Q: The target is a DUF3158 family protein from Gammaproteobacteria: MLIEFDKHIADWLPFTTRQGVWRRIAALEAENLQLVRLMNECATAFRQVLSEPRELYLNVQQVRSLTVYIRWRRQGVRGKQAYCLLSSPEGQAFLMRQSTDVQQCYQRFNDWALALNLAHSLRLNEIRRLKKYLKDLSDSHDRAT

The starting minibinder is: MTESQKLKMRMAKAALRMAQPHLAALEASGNTSEASERRKRNARESIAESREILEQLDREDRA

A: All structures and binding effects discussed here are computed, not measured.

Q: What does the binder replacement L7R do?

A: L7, in the first helix, lies against target D101, V102 and C105. Arginine comes out behind in the prediction, with no reliable binding arrangement. A long, charged side chain probably suits this partly nonpolar patch less well.

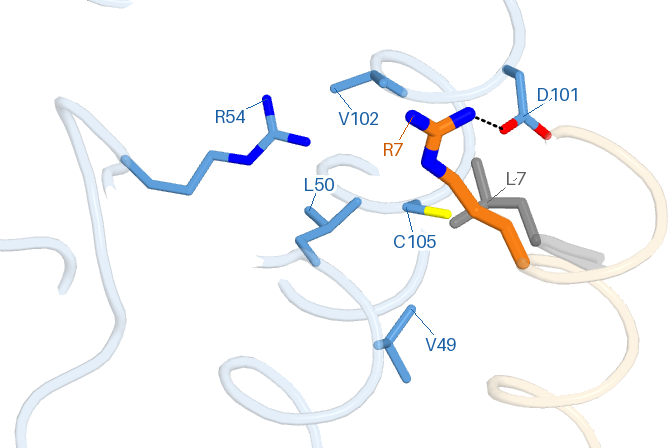
L7R near target D101, V102 and C105, with the old side chain gray, the new one orange and target residues blue. Only one of the repeated predictions is pictured each time, with dashes for its possible hydrogen bonds; a bond that most other predictions lack is treated as absent in the text.

Q: And A25D, further along that helix?

A: A25 only grazes target Q34. The replacement is predicted to be beneficial, and this design becomes the template for further replacements. D25 forms a salt bridge with target R37, which apparently outweighs losses elsewhere, including binder R17's bridge to target E41.

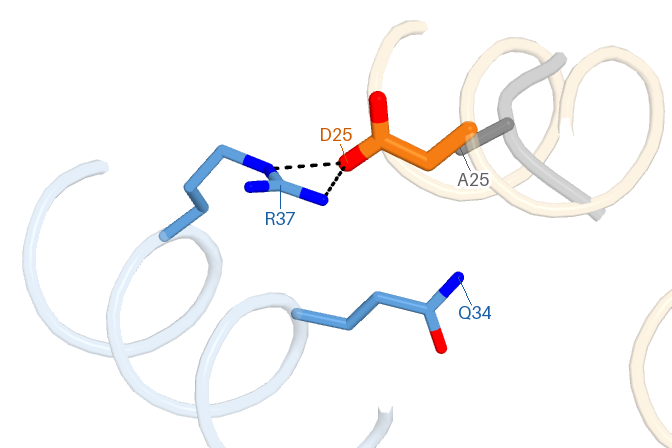
A25D beside target Q34 and R37.

Q: What about M11E?

A: M11 nestles among target V49, C105, R108, F109 and W112. Glutamate is expected to reduce affinity. It pairs with target R108, but that probably cannot repay the lost hydrophobic packing.

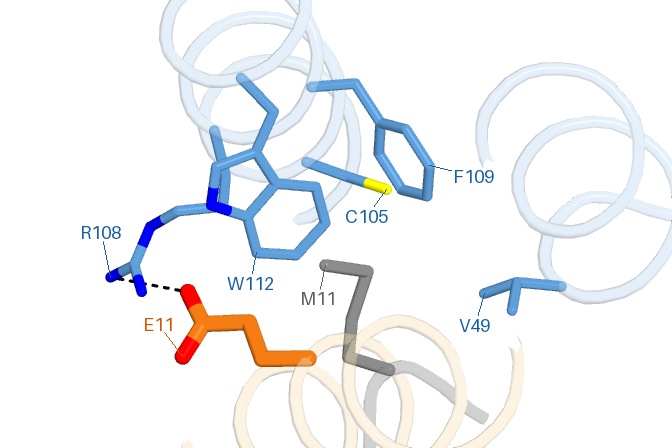
M11E among target V49, C105, R108, F109 and W112.

Q: How do T2S, P21S, H22Y and D25S fare together?

A: T2, in a loop, has no stable target contact. P21 brushes target E41, H22 rests on target L38, and D25 pairs with target R37. The combination comes out ahead in the prediction and becomes the template. S21 hydrogen-bonds to E41, Y22 stays on L38, S25 meets target Q34, and S2 remains uninvolved. Removing proline may also steady the helix, but no single replacement can be credited.

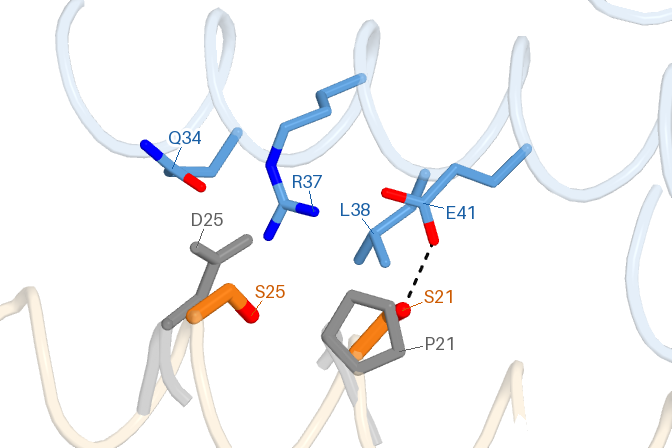
D25S and P21S near target Q34, R37 and E41, with the old binder laid onto the new pose.

Q: What happens with M18N?

A: M18, in the first helix, sits against target E41, C42 and W112. Asparagine is predicted to be strongly deleterious. It merely skims E41, and binder A15 loses W112 too, suggesting that a short polar side chain cannot fill this site.

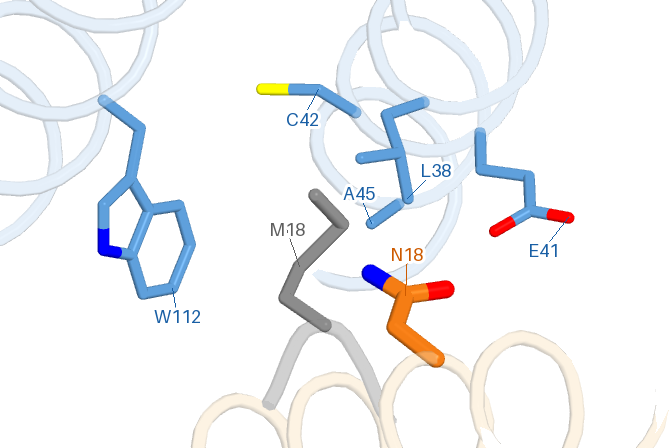
M18N near target E41, C42 and W112.

Q: And the round with S4F, A14G, S21L and Y22G?

A: S4 and S21 hydrogen-bond to target D101 and E41, respectively. A14 lightly touches target A45, V49, F109 and W112, while Y22 covers target L38. The variant falls far behind in the prediction and cannot be placed reliably. Removing hydrogen-bonding groups and adding helix-loosening glycines could both contribute.

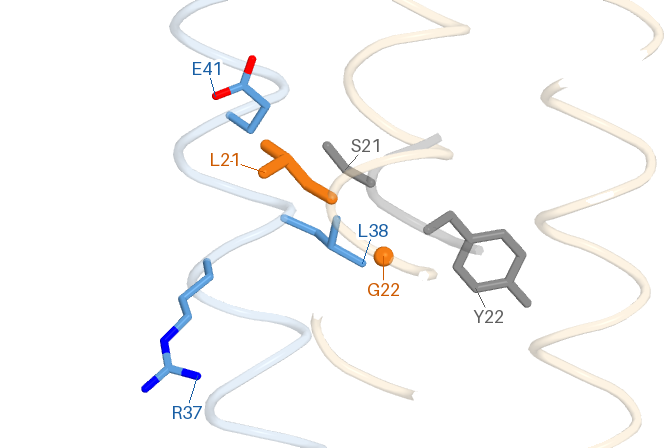
S21L and Y22G near target R37, L38 and E41.

Q: What does N31M do?

A: N31, in the loop between the helices, has only glancing contact with target E31. Methionine is expected to reduce affinity greatly. It brushes target Q34, while binder A15 and S25 lose their packing and other contacts appear. These shifts do not clearly explain so large an effect.

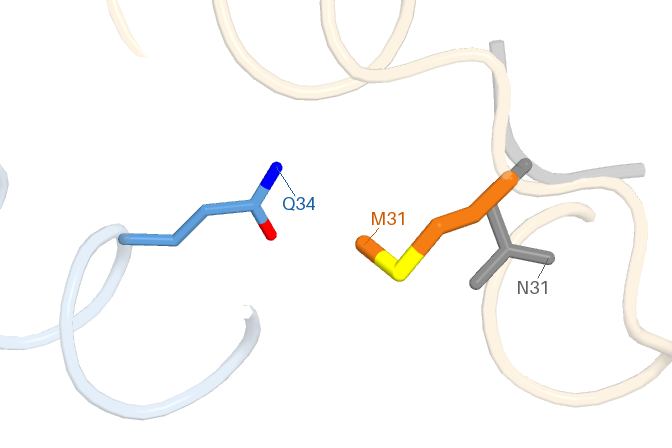
N31M near target Q34, with the old binder laid onto the new pose.

Q: How about M11I, A14K and M18R?

A: M11 and M18 both engage target W112 and its surroundings, with A14 just touching the same surface between them. The set is predicted to be highly deleterious, and no dependable complex emerges. Pushing long, positive side chains into a largely hydrophobic area is a plausible cause, though isoleucine's share is unknown.

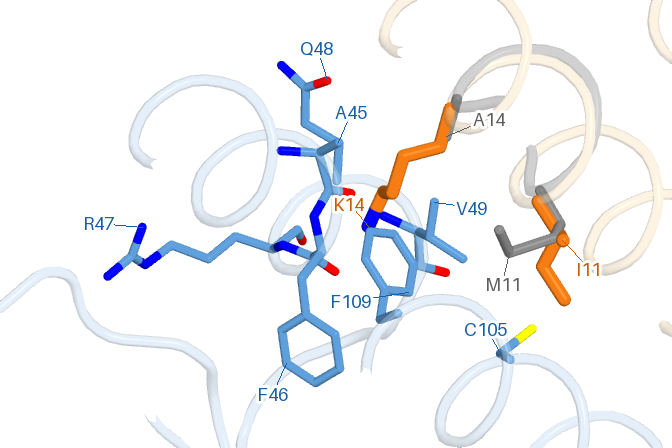
M11I and A14K near target A45, V49 and F109, with the variant laid onto the earlier design's pose.

Q: And L7N, R10V and R17S?

A: L7 contacts target V49, D101, V102 and C105. R10 hydrogen-bonds to the backbone of target V49, and R17 to target Q48. This variant comes out far behind in the prediction, its placement uncertain. It may suffer both from losing leucine's nonpolar surface and from losing the arginines' reach.

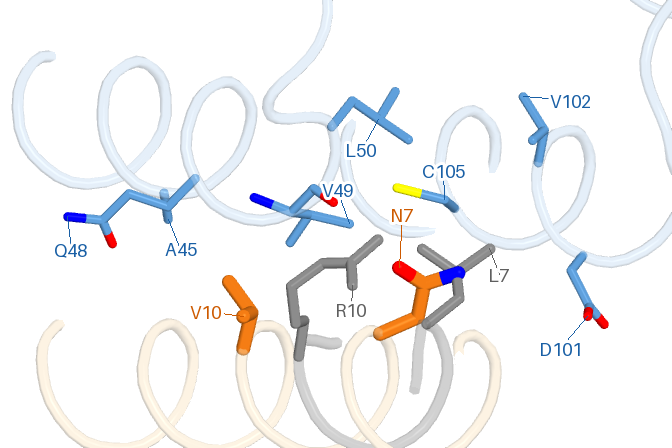
L7N and R10V near target V49, D101, V102 and C105.

Q: What about S21Y?

A: S21 donates a hydrogen bond to target E41. Tyrosine is predicted to be deleterious. Its ring lies against target R37, L38 and E41, but the hydrogen bond is gone, and the added packing seems a poor substitute.

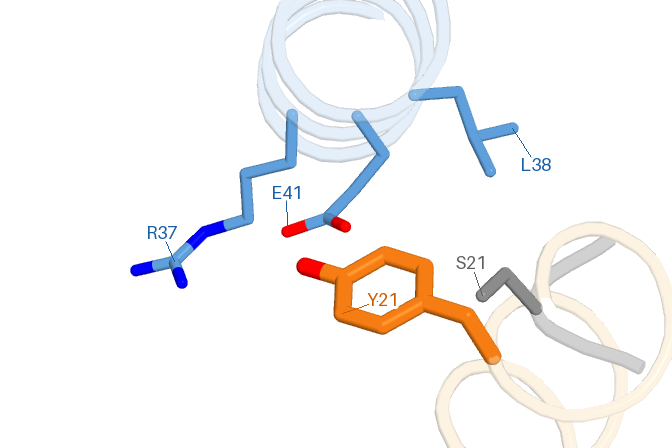
S21Y beside target R37, L38 and E41.

Q: What comes of M18Y, S21K and N31H?

A: M18 touches target E41, C42 and W112, S21 bonds to E41, and N31 grazes target E31. Together the replacements are expected to reduce affinity sharply. K21 forms a salt bridge with E41, H31 has no lasting contact, and Y18 gains target L38 but loses W112. That loss echoes M18N and may matter, although this round does not isolate it.

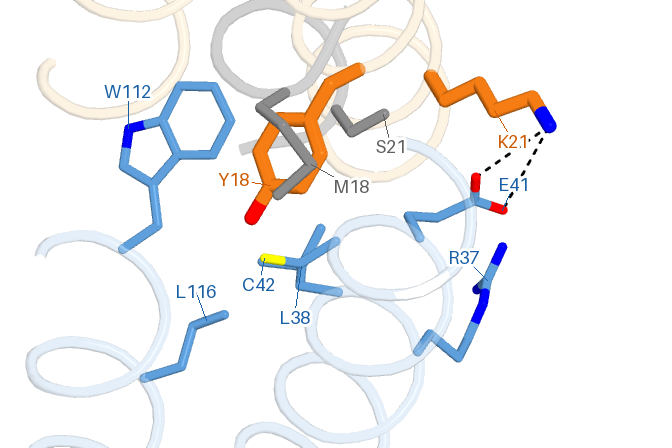
M18Y and S21K near target L38, E41, C42 and W112.

Q: And M18P alone?

A: The template's M18 still spans target E41, C42 and W112. Proline lands far behind in the prediction, without a trustworthy bound structure. It probably both removes that packing and distorts the helix, since it lacks a backbone amide hydrogen.

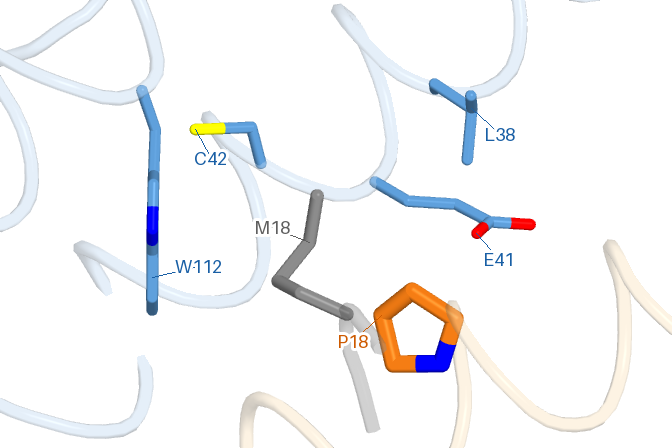
M18P near target L38, E41, C42 and W112.

Q: How do A15I, Y22H and S25D do?

A: A15 leans on target W112, Y22 on target L38, and S25 on target Q34. The set is expected to enhance affinity and becomes the template. I15 keeps W112, H22 keeps L38, and D25 restores the salt bridge to target R37. Binder A14 and M18 also settle against target A45. Both the bridge and isoleucine's larger nonpolar surface may help, but their contributions cannot be separated.

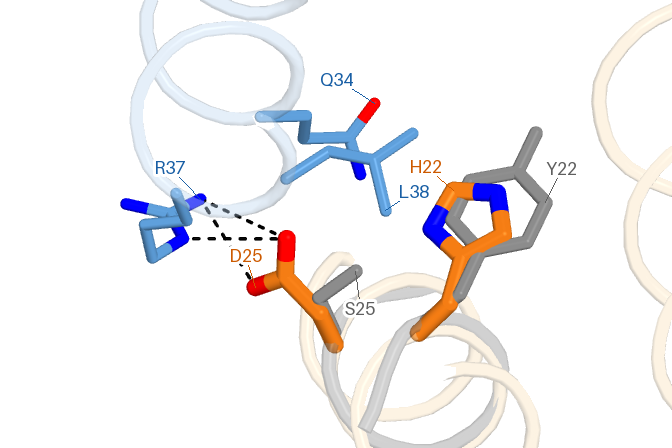
S25D and Y22H near target Q34, R37 and L38, with the old binder laid onto the new pose.

Q: What does D25L do?

A: D25 lies against target R37 and pairs with its charge. Leucine is predicted to be strongly deleterious. It still touches R37 but cannot form a salt bridge, which points to charge as aspartate's main contribution.

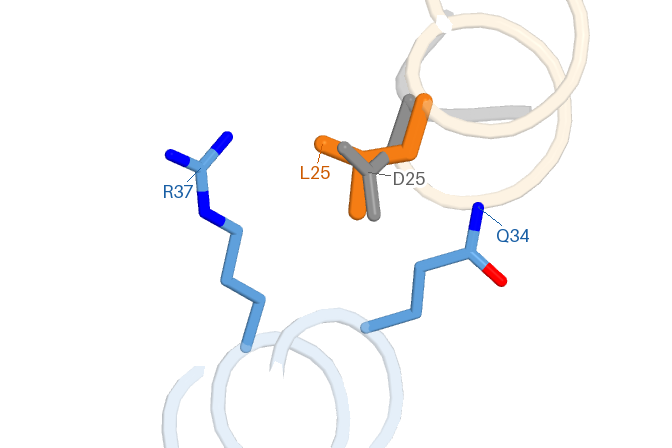
D25L beside target Q34 and R37.

Q: What about R10Y, R17L and S29V?

A: R10 hydrogen-bonds to target V49's backbone and R17 to target Q48, while S29, late in the first helix, skims target Q34. The variant comes out behind in the prediction. Y10 contacts target V49, L50 and C105 and hydrogen-bonds to target D101, L17 meets target A45 and Q48, and V29 still skims Q34. Both arginine hydrogen bonds vanish, as does binder S4's bond to D101, and binder E3 approaches that like-charged residue. These costs may outweigh the new packing.

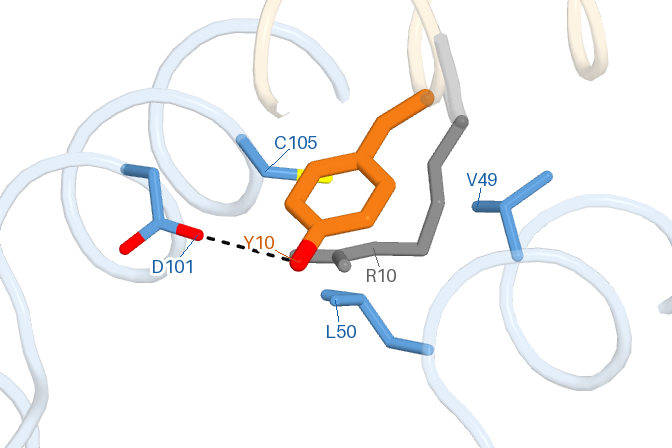
R10Y near target V49, L50, D101 and C105, with the old binder laid onto the new pose.

Q: And S21R?

A: S21 touches and hydrogen-bonds to target E41. Arginine is predicted to be neutral, so the template keeps serine. Binder R21 and R17 both form salt bridges with E41, while R17 gives up its bond to target Q48, seemingly an even trade.

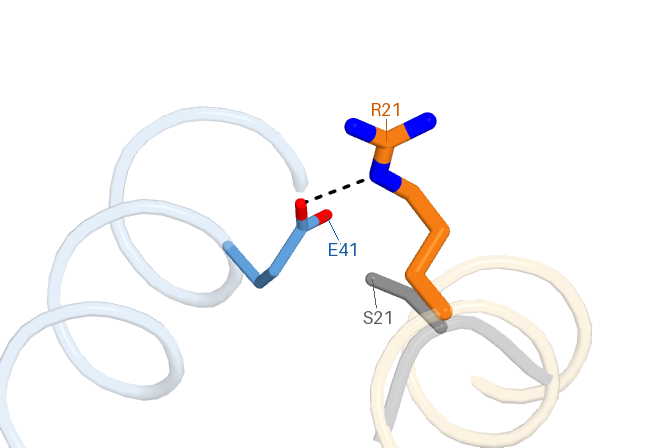
S21R beside target E41.

Q: Which design is best overall?

A: The template from the A15I, Y22H and S25D round, which comes out far ahead of the start in the prediction. Its net replacements are T2S, A15I, P21S and A25D: MSESQKLKMRMAKAILRMAQSHLADLEASGNTSEASERRKRNARESIAESREILEQLDREDRA

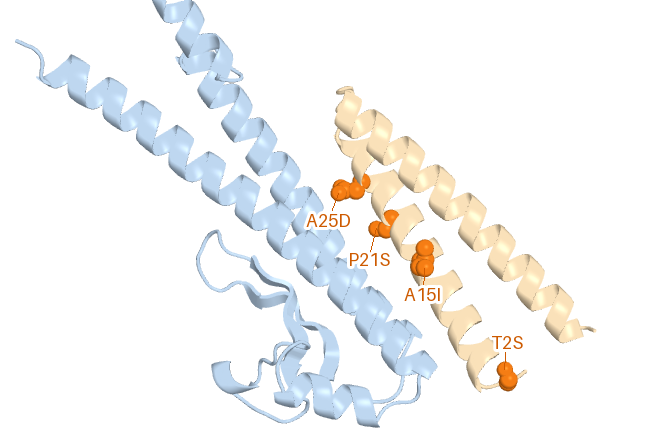
The final complex, with the target pale blue, the binder pale orange and side chains that differ from the start as orange spheres.

Q: What does this target want from a binder?

A: The predictions favor an unbroken first helix with a hydrophobic face: L7 against target V49, V102 and C105, M11 against target V49 and F109, and I15 and M18 against target W112. A small A14 fits beside target A45, and H22 covers target L38.

Around that face they favor polar partners, especially aspartate at binder position 25 for target R37, and serine or arginine at 21 for target E41. Binder S4, R10 and R17 add hydrogen bonds to target D101, V49 and Q48, and R39 in the second helix pairs with target E31, though their individual worth is untested.

They disfavor charge at binder positions 7 and 11, asparagine or proline at 18, methionine at loop position 31, and trading the polar interactions at 21 or 25 for packing alone.